Researcher: One aspartate in the N-terminal loop of this target stands out, because three neighbouring residues of the antibody's heavy chain gather around it. The target is a DUF4176 domain-containing protein from Coriobacteriales, and the binder is an antibody Fv with a heavy chain (HC) and a light chain (LC).

Target: MITNLDWLPVGSVVGLEGGERPVMIAGVMVTDGETSQLWDYLGYPYPEGRQQAGDFFFNKPQINEIYHVGFMNSTACAFQAYVEDKTPEFEEDKAKHKGAK

Starting binder: VH: DVQLQESGPSLVKPSQTLSLTCSVTGDSSSSLGLSWIRKFPGNRLEYMGYVLTKRPSKYNPSLKSRISITRDTSKNQYYLDLNSVTTEDTATYYCANLSLSYWGQGTLVTVSA VL: DIVLTQSPATLSVTPGNSVSLSCRASQSIDALLHWYQQKSHESPRLLIKYASARASGIPSRFSGSGSGTDFTLSINSVETEDFGMYFCQQAREFPATFGGGTKLEIK

This is the structural model for those sequences.
Amino acid sequence: MITNLDWLPVGSVVGLEGGERPVMIAGVMVTDGETSQLWDYLGYPYPEGRQQAGDFFFNKPQINEIYHVGFMNSTACAFQAYVEDKTPEFEEDKAKHKGAK
Amino acid sequence: DVQLQESGPSLVKPSQTLSLTCSVTGDSSSSLGLSWIRKFPGNRLEYMGYVLTKRPSKYNPSLKSRISITRDTSKNQYYLDLNSVTTEDTATYYCANLSLSYWGQGTLVTVSA
Amino acid sequence: DIVLTQSPATLSVTPGNSVSLSCRASQSIDALLHWYQQKSHESPRLLIKYASARASGIPSRFSGSGSGTDFTLSINSVETEDFGMYFCQQAREFPATFGGGTKLEIK
Repeated sequence: MITNLDWLPVGSVVGLEGGERPVMIAGVMVTDGETSQLWDYLGYPYPEGRQQAGDFFFNKPQINEIYHVGFMNSTACAFQAYVEDKTPEFEEDKAKHKGAK
Repeated sequence: DVQLQESGPSLVKPSQTLSLTCSVTGDSSSSLGLSWIRKFPGNRLEYMGYVLTKRPSKYNPSLKSRISITRDTSKNQYYLDLNSVTTEDTATYYCANLSLSYWGQGTLVTVSA
Repeated sequence: DIVLTQSPATLSVTPGNSVSLSCRASQSIDALLHWYQQKSHESPRLLIKYASARASGIPSRFSGSGSGTDFTLSINSVETEDFGMYFCQQAREFPATFGGGTKLEIK
């Protein structure tokens, strides 16, 4: 299992606090188009994948189990570095969004 | 602007439990968890394990069942317990974030009779 | 565990010259290798992540290359502040492991 990640990559499978089923991470640093709220992750039910009403938006503190860390090659590593570098801006944007009416 | 600081005794006797605290200050809302690492005399680094913000913990097999890493959510503190220490556990102990991109200052623990 | 072998153990250099440090993995780790600097009485500082990406605030004289098993940290025009220990660390498999280090010292 890949180790030492502050951001879990797409393809990771996690358990969420209060959830009954595993969730597969399908996106990072996402916006919920309905609410315009920013979230760390977008996920889908595991193993079915995307369902009509199964989109999960969640933040890192909600993760209580890591079943699988997604596949990482050189391209994924480049994206991971970008995500890590962009984290301060993303967290600032989340704070502004929460503080707005 | 997260700050990490290790604390605990600097001297532990063989066969006792080494217990350290990592205090976290600043904004940690983006944190997935916390790691413990140690550096032996002679510059050898060993990754000891981690705990996630909500759990579970995962440990280096080299430490077997001697290690426990836990968290107190009310105090924003993380703990390392290492049981049955020997002089070979003498090292500088660090806490760090999961990616090991930000480290505490470290605390030297000497195991000696 | 994945073993990382760093060479040389010690590298003596006159400031202004360039150096390369080697890290070799016992099995492929793709690009999941990070480089750290540790000066006397300081904590490790992340220099290069994912083999080739500079961490925030790291001067451009530091660069990394490689993938698979063979990795290189390059320092162009070494400055006096660069002397200290350098470690590689793999993130491919738990537990994370570190190389034995290369000491960069003034010639």

What holds the two together at the outset?

Modeller: The aspartate is target D6. HC N97, L98 and S99 all hydrogen-bond to it, L98 through its backbone. On the other side, LC K49 and Y50 meet a target helix carrying E84 and D85. Numbers simply count along each chain. Every structure and every binding outcome we discuss is the output of a prediction model, not a laboratory measurement.

Researcher: Round one combines HC S35A with LC D30S and LC L32I. HC S35 grazes target N4, LC D30 grazes M72, and LC L32 nestles against I2, M72 and C77. Classify the effect on interface affinity: enhancing, neutral or detrimental?

Modeller: Neutral, by prediction, so the best design so far stays as it was. I32 keeps only I2, A35 has no steady contact, and S30 still skims M72. LC Y50 picks up M72, while HC L98 loses its backbone hydrogen bond to N4. A likely reason is that isoleucine is about as greasy as leucine, so the pocket keeps its character.

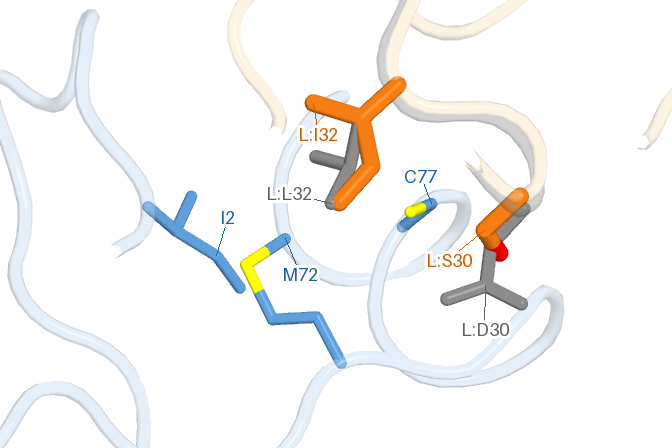
Close-up of LC L32I and D30S beside target I2, M72 and C77, with the old side chains gray, the new ones orange and the target's residues blue. Each close-up shows one of several predicted models, with close polar atoms joined by dashes; the text follows the consensus of the predictions, so the two can differ.

Researcher: Round two, again on the starting design, pairs HC K54I with LC A53Y. K54 lies along target E17, P61 and N64 and forms a salt bridge with E17. LC A53 only just meets A81. Is binding lost with this pair?

Modeller: No, the prediction is that it's gained. Both mutations carry forward. I54 now covers E17, P61 and Q62 without the salt bridge, and Y53 lies over A78 and A81 on the helix. The larger aromatic surface of Y53 may help, but the two mutations arrive together, so neither can claim the gain.

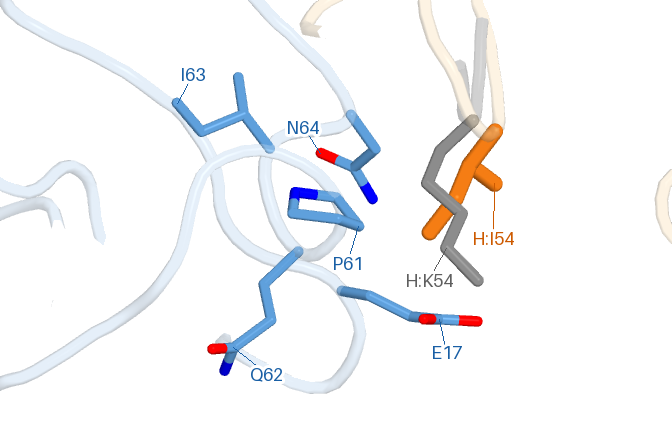
Close-up of HC K54I with target E17, P61, Q62, I63 and N64.

Researcher: Next come HC L98V and LC Y53M. L98 makes a backbone hydrogen bond to target N4, and Y53 covers A78 and A81. Does the pair reduce the binder's affinity for the target?

Modeller: Yes, predicted affinity seems to decrease, and by a lot. The best design so far is unchanged. The model no longer settles on a trustworthy placement, so there are no new contacts to read. Valine and methionine are both hydrophobic, like leucine, and the old contacts alone don't explain so large a drop.

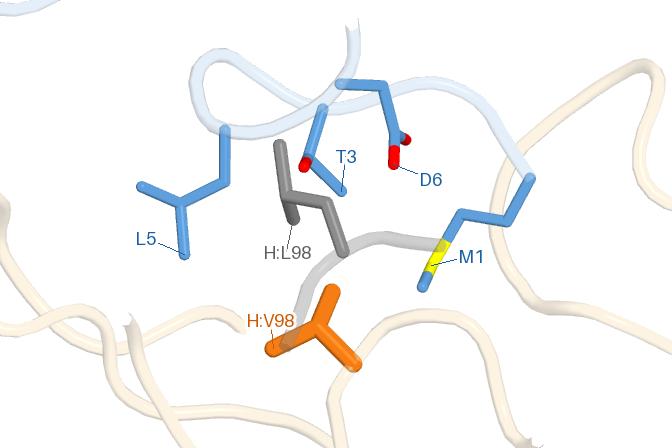
Close-up of HC L98V with target M1, T3, L5 and D6.

Researcher: Round four tries HC R55H with LC Y50H. R55 lightly meets target I63, N64 and E65. LC Y50 lies against C77, Q80, A81 and E84, and hydrogen-bonds to E84. Enhancing, neutral or detrimental?

Modeller: Detrimental, strongly so in the prediction, and neither mutation is kept. The placement becomes unreliable again. Histidine has a smaller ring than tyrosine and no hydroxyl, which may leave the helix poorly covered. R55H changes at the same time, though, so this round can't settle the blame.

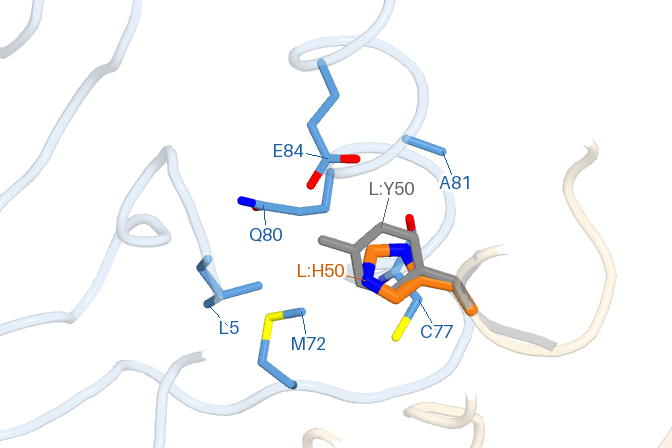
Close-up of LC Y50H, laid onto the earlier design's pose, with target L5, M72, C77, Q80, A81 and E84.

Researcher: Then take LC Y50I by itself, with the same tyrosine contacts at stake: C77, Q80, A81 and E84, including the hydrogen bond. Is binding lost with Y50I?

Modeller: Yes, predicted binding declines sharply, and Y50 stays. No dependable pose remains to show what I50 touches. Here the mutation stands alone, so the loss belongs to it. Isoleucine is greasy but has neither an aromatic ring nor a group that can hydrogen-bond to E84, which probably matters.

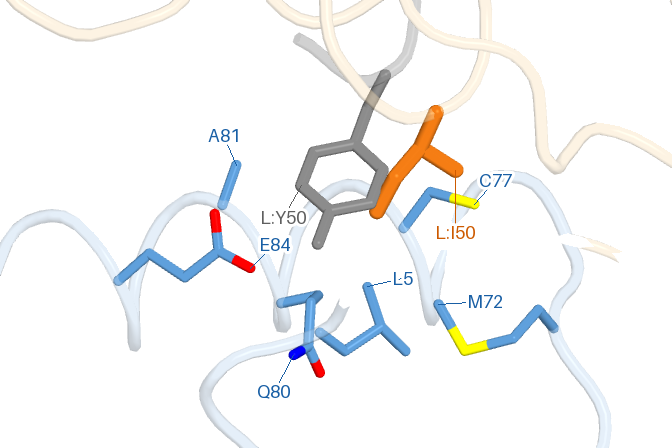
Close-up of LC Y50I with target L5, M72, C77, Q80, A81 and E84.

Researcher: Round six returns to HC L98, now as L98A, together with LC D30N. L98 offers its backbone hydrogen bond to N4, and D30 sits at the edge of M72. Does this pair reduce affinity?

Modeller: Yes, affinity seems to decrease greatly in the prediction, and the best design so far holds its place. Again the model finds no pose worth reading. Alanine is much smaller than leucine, so lost bulk is a possible reason. D30N comes along with it, so that stays a suspicion.

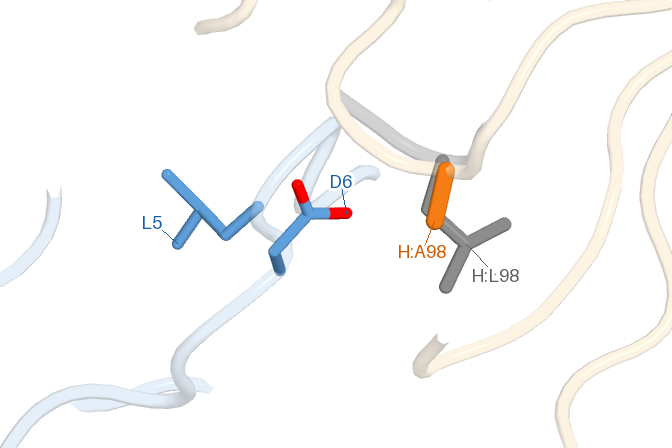
Close-up of HC L98A, laid onto the earlier design's pose, with target L5 and D6.

Researcher: What about LC Y50N, again alone? The tyrosine still rests on C77, Q80, A81 and E84 and hydrogen-bonds to E84. Classify the effect on affinity.

Modeller: Detrimental, with another large predicted loss, so Y50 remains. The binder's position is again uncertain. Asparagine is polar and can hydrogen-bond, but it is small and has no ring. That fits the idea that this spot needs tyrosine's broad aromatic face and its polar tip together.

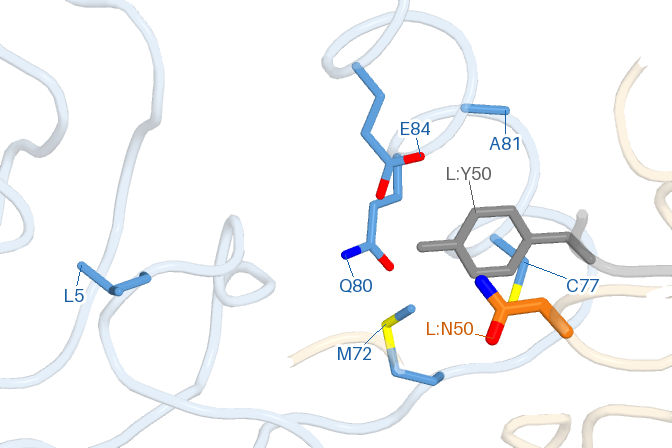
Close-up of LC Y50N with target L5, M72, C77, Q80, A81 and E84.

Researcher: Round eight joins HC P56T and LC A91D. P56 leans on target N64 and E65, while LC A91 has slight contact with I2 and T3. Is binding lost?

Modeller: Yes, predicted binding falls a long way, and neither mutation is adopted. The whole pose shifts. T56 has no steady contact, and D91 sits against M1 and I2. The side chain of LC R92 hydrogen-bonds to the backbone of V69 and G70, but HC L32 leaves L8, HC L52 leaves I66, and HC N97 loses its hydrogen bond to D6. A charged aspartate beside greasy M1 and I2 looks like a poor match, though P56T may share the blame.

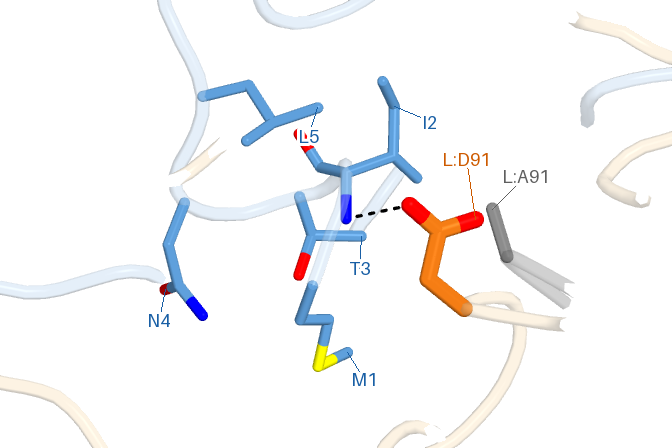
Close-up of LC A91D with target M1, I2, T3, N4 and L5.

Researcher: Now LC K49Y with LC Y53F. K49 rests on A81 and forms salt bridges with E84 and D85; Y53 covers A78 and A81. Does this reduce the binder's affinity?

Modeller: Yes, affinity seems to decrease heavily by prediction, and both original residues stay. No reliable contacts can be read afterwards. Tyrosine carries no positive charge, so it can't replace K49's salt bridges to the two acids. Y53F keeps the ring and drops only the hydroxyl, but its share of the loss can't be separated.

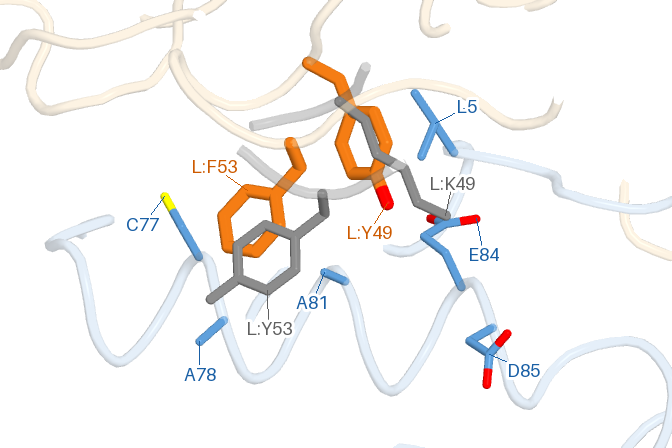
Close-up of LC K49Y and Y53F with target L5, C77, A78, A81, E84 and D85.

Researcher: Round ten is a single mutation, LC A91G. A91 has only a light touch on I2 and T3. Enhancing, neutral or detrimental?

Modeller: Enhancing, according to the prediction, and G91 joins the best design so far. Its backbone now hydrogen-bonds with the backbone of target T3. Glycine has no side chain to get in the way, which may let the two chains come together more easily. Because nothing else changes, the predicted gain belongs to this mutation.

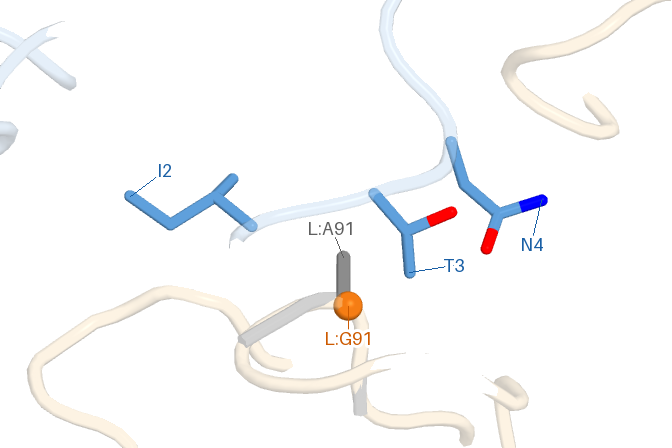
Close-up of LC A91G with target I2, T3 and N4.

Researcher: From there, LC G91Q and LC F94N. G91 has its backbone pairing with T3. F94 has one with M1, and its ring lies against T3. Is binding lost with these two?

Modeller: Yes, predicted binding declines, plainly but not catastrophically, so G91 and F94 stay. Q91 keeps the backbone pairing, and its side chain adds hydrogen bonds to the backbone of T3 and N4. N94 has only marginal contact with M1 and T3. Further off, HC L32 leaves L8 and HC I54 leaves P61. Replacing an aromatic ring with a small polar group may cost more than the new hydrogen bonds return, but the pair isn't separated.

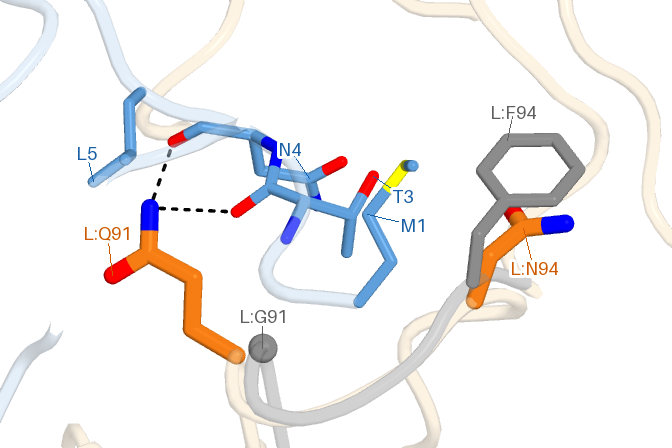
Close-up of LC G91Q and F94N with target M1, T3, N4 and L5.

Researcher: Round twelve changes three positions: HC Y50W, LC I29V and LC A31M. HC Y50 just reaches T3, LC I29 has no steady contact, and LC A31 skirts C77. Does this reduce affinity?

Modeller: No, predicted affinity seems to increase, and all three carry forward. M31 now rests against target S74. W50 still just reaches T3, and V29 remains out of contact. HC N97 gains packing against D6, while LC L32 leaves C77 and F94 loses its backbone pairing with M1. Methionine's longer side chain may explain the reach to S74, but the gain can't be credited to any one of the three.

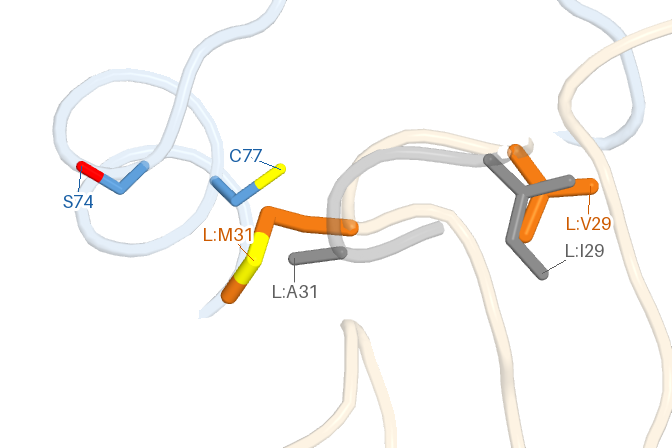
Close-up of LC A31M and I29V with target S74 and C77.

Researcher: Now HC S31G with HC I54K, which puts lysine back at 54. S31 lightly meets K60 and P61; I54 covers E17, P61, Q62 and N64. How would you classify the effect?

Modeller: Neutral in the prediction, so the best design so far keeps S31 and I54. K54 regains its salt bridge with E17 and still lies on P61 and N64. G31 has the same light contacts as the serine. Nearby, HC S30 loses its backbone hydrogen bond to K60. The restored charge pairing probably offsets the lost greasy cover.

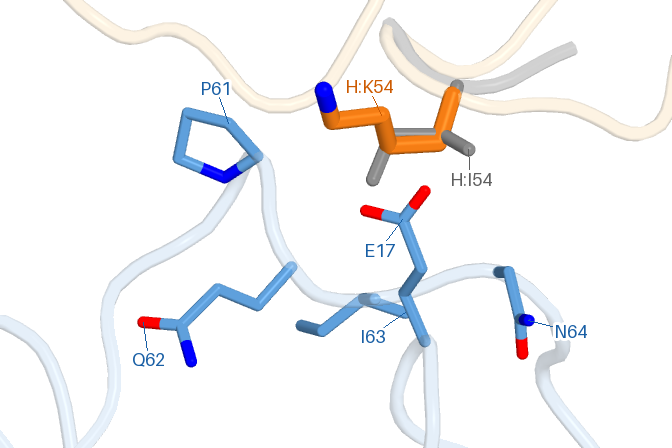
Close-up of HC I54K with target E17, P61, Q62, I63 and N64.

Researcher: Round fourteen is HC S35A plus HC S101L. S35 borders N4, and S101 borders D6, both weakly. Is binding lost?

Modeller: No, it's preserved in the prediction, with no real change either way, and the serines stay. Neither A35 nor L101 has a steady contact. Around them, HC Y47 lets go of N4 and N97 loses its hydrogen bond to D6, while HC L32 gains a backbone hydrogen bond to D6 and LC Q89 one to N4. Both serines sit at the margin, so little is probably at stake there.

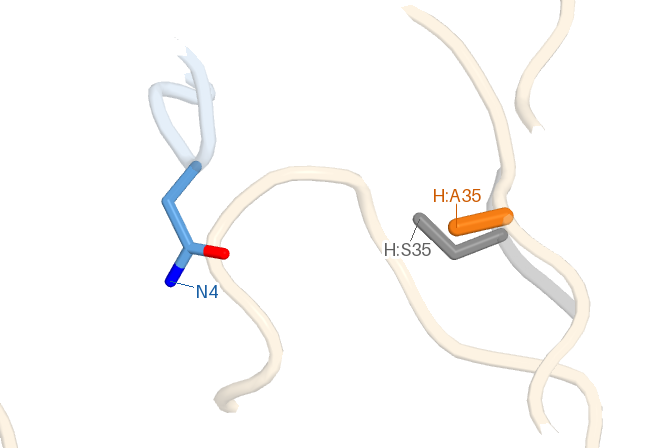
Close-up of HC S35A with target N4.

Researcher: Next, HC I54D, HC L98K and LC Y53A together. I54 covers E17, P61, Q62 and N64; L98 makes backbone hydrogen bonds to N4 and D6; Y53 covers A78 and A81. Does this reduce affinity?

Modeller: Yes, predicted affinity seems to drop severely, and none of the three is kept. The pose shifts. D54 holds only P61, K98 has a faint contact with D6, and A53 touches nothing steadily. HC S30 also loses its backbone hydrogen bond to K60. One likely contributor is the negative charge of D54 near target E17, but three changes at once hide their separate costs.

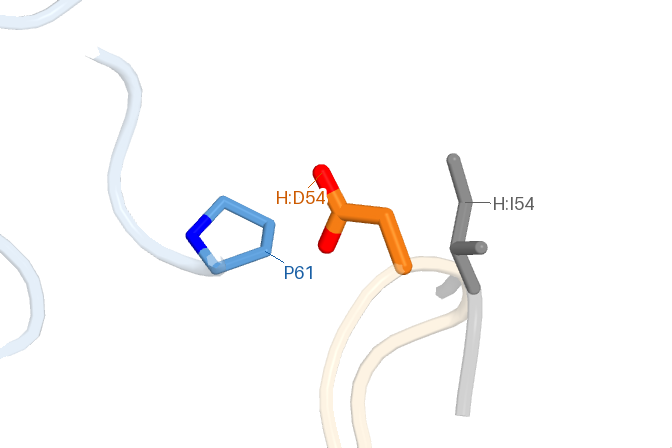
Close-up of HC I54D, with the old binder laid onto the new pose, and target P61.

Researcher: And HC L52V, HC S101E and LC F94L? L52 packs against I66, S101 edges up to D6, and F94 rests on T3. Enhancing, neutral or detrimental?

Modeller: Detrimental by prediction, a plain loss, so the best design so far stands. V52 still meets I66 and L94 still meets T3, while E101 has no steady contact. HC Y47 leaves N4 and HC I54 leaves E17. The swapped positions themselves explain little. An added negative charge in the neighbourhood of D6 may be unhelpful, but that is a guess.

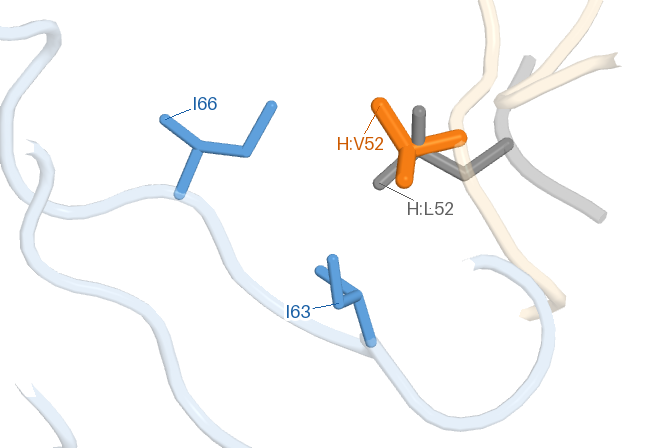
Close-up of HC L52V with target I63 and I66.

Researcher: So which design comes out on top overall?

Modeller: The one from round twelve. It differs from the start by HC Y50W and K54I, and by LC I29V, A31M, A53Y and A91G. It is predicted to bind far better than the starting design, though whether it really binds is unknown.

Final binder: VH: DVQLQESGPSLVKPSQTLSLTCSVTGDSSSSLGLSWIRKFPGNRLEYMGWVLTIRPSKYNPSLKSRISITRDTSKNQYYLDLNSVTTEDTATYYCANLSLSYWGQGTLVTVSA VL: DIVLTQSPATLSVTPGNSVSLSCRASQSVDMLLHWYQQKSHESPRLLIKYASYRASGIPSRFSGSGSGTDFTLSINSVETEDFGMYFCQQGREFPATFGGGTKLEIK

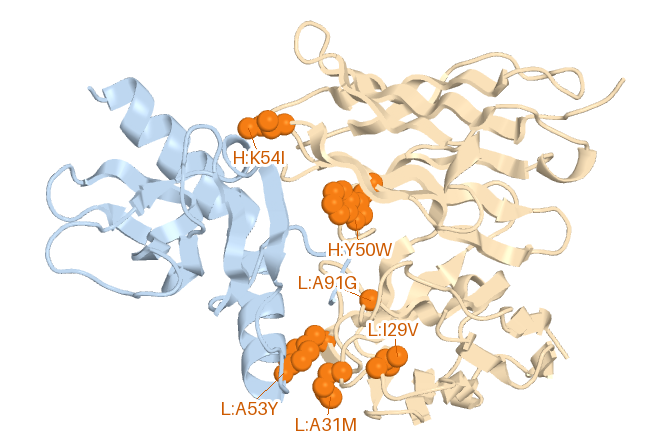
The whole final complex, with the target pale blue, the binder pale orange, and the side chains that differ from the start shown as orange spheres.

Researcher: What does this target want from a binder, then?

Modeller: The predictions favor tyrosine at LC 50 most clearly. It lies on the helix around C77, Q80, A81 and E84, and isoleucine and asparagine each fail there alone. Histidine fails too, in company. Beside it, they favor a positive charge at LC 49, facing E84 and D85, although its one replacement comes with another mutation.

At LC 91, glycine is favored next to T3. Alanine is weaker in a direct comparison, and aspartate and glutamine both sit in losing pairs. At LC 94, an aromatic ring against T3 looks sensible, since asparagine and leucine also appear only in losing combinations.

On the heavy chain, keep leucine at 98, beside N4 and D6. Valine, alanine and lysine all coincide with large losses, though never alone, and the contacts don't fully say why. Position 54 seems to accept either a greasy isoleucine or a lysine that pairs with E17; avoid an acid there. A hydrophobic residue at 52 suits I66, and leucine is the safer choice.

Some positions carry more doubt. Tyrosine at LC 53 covers A78 and A81 and arrives with a gain, but its replacements are never tested alone. Methionine at LC 31 reaches S74, with its credit shared. HC 35 tolerates serine or alanine. In general, the predictions favor broad aromatic cover and positive charge on the acidic helix, close backbone contact along the N-terminal loop, and no new negative charge near E17 or D6.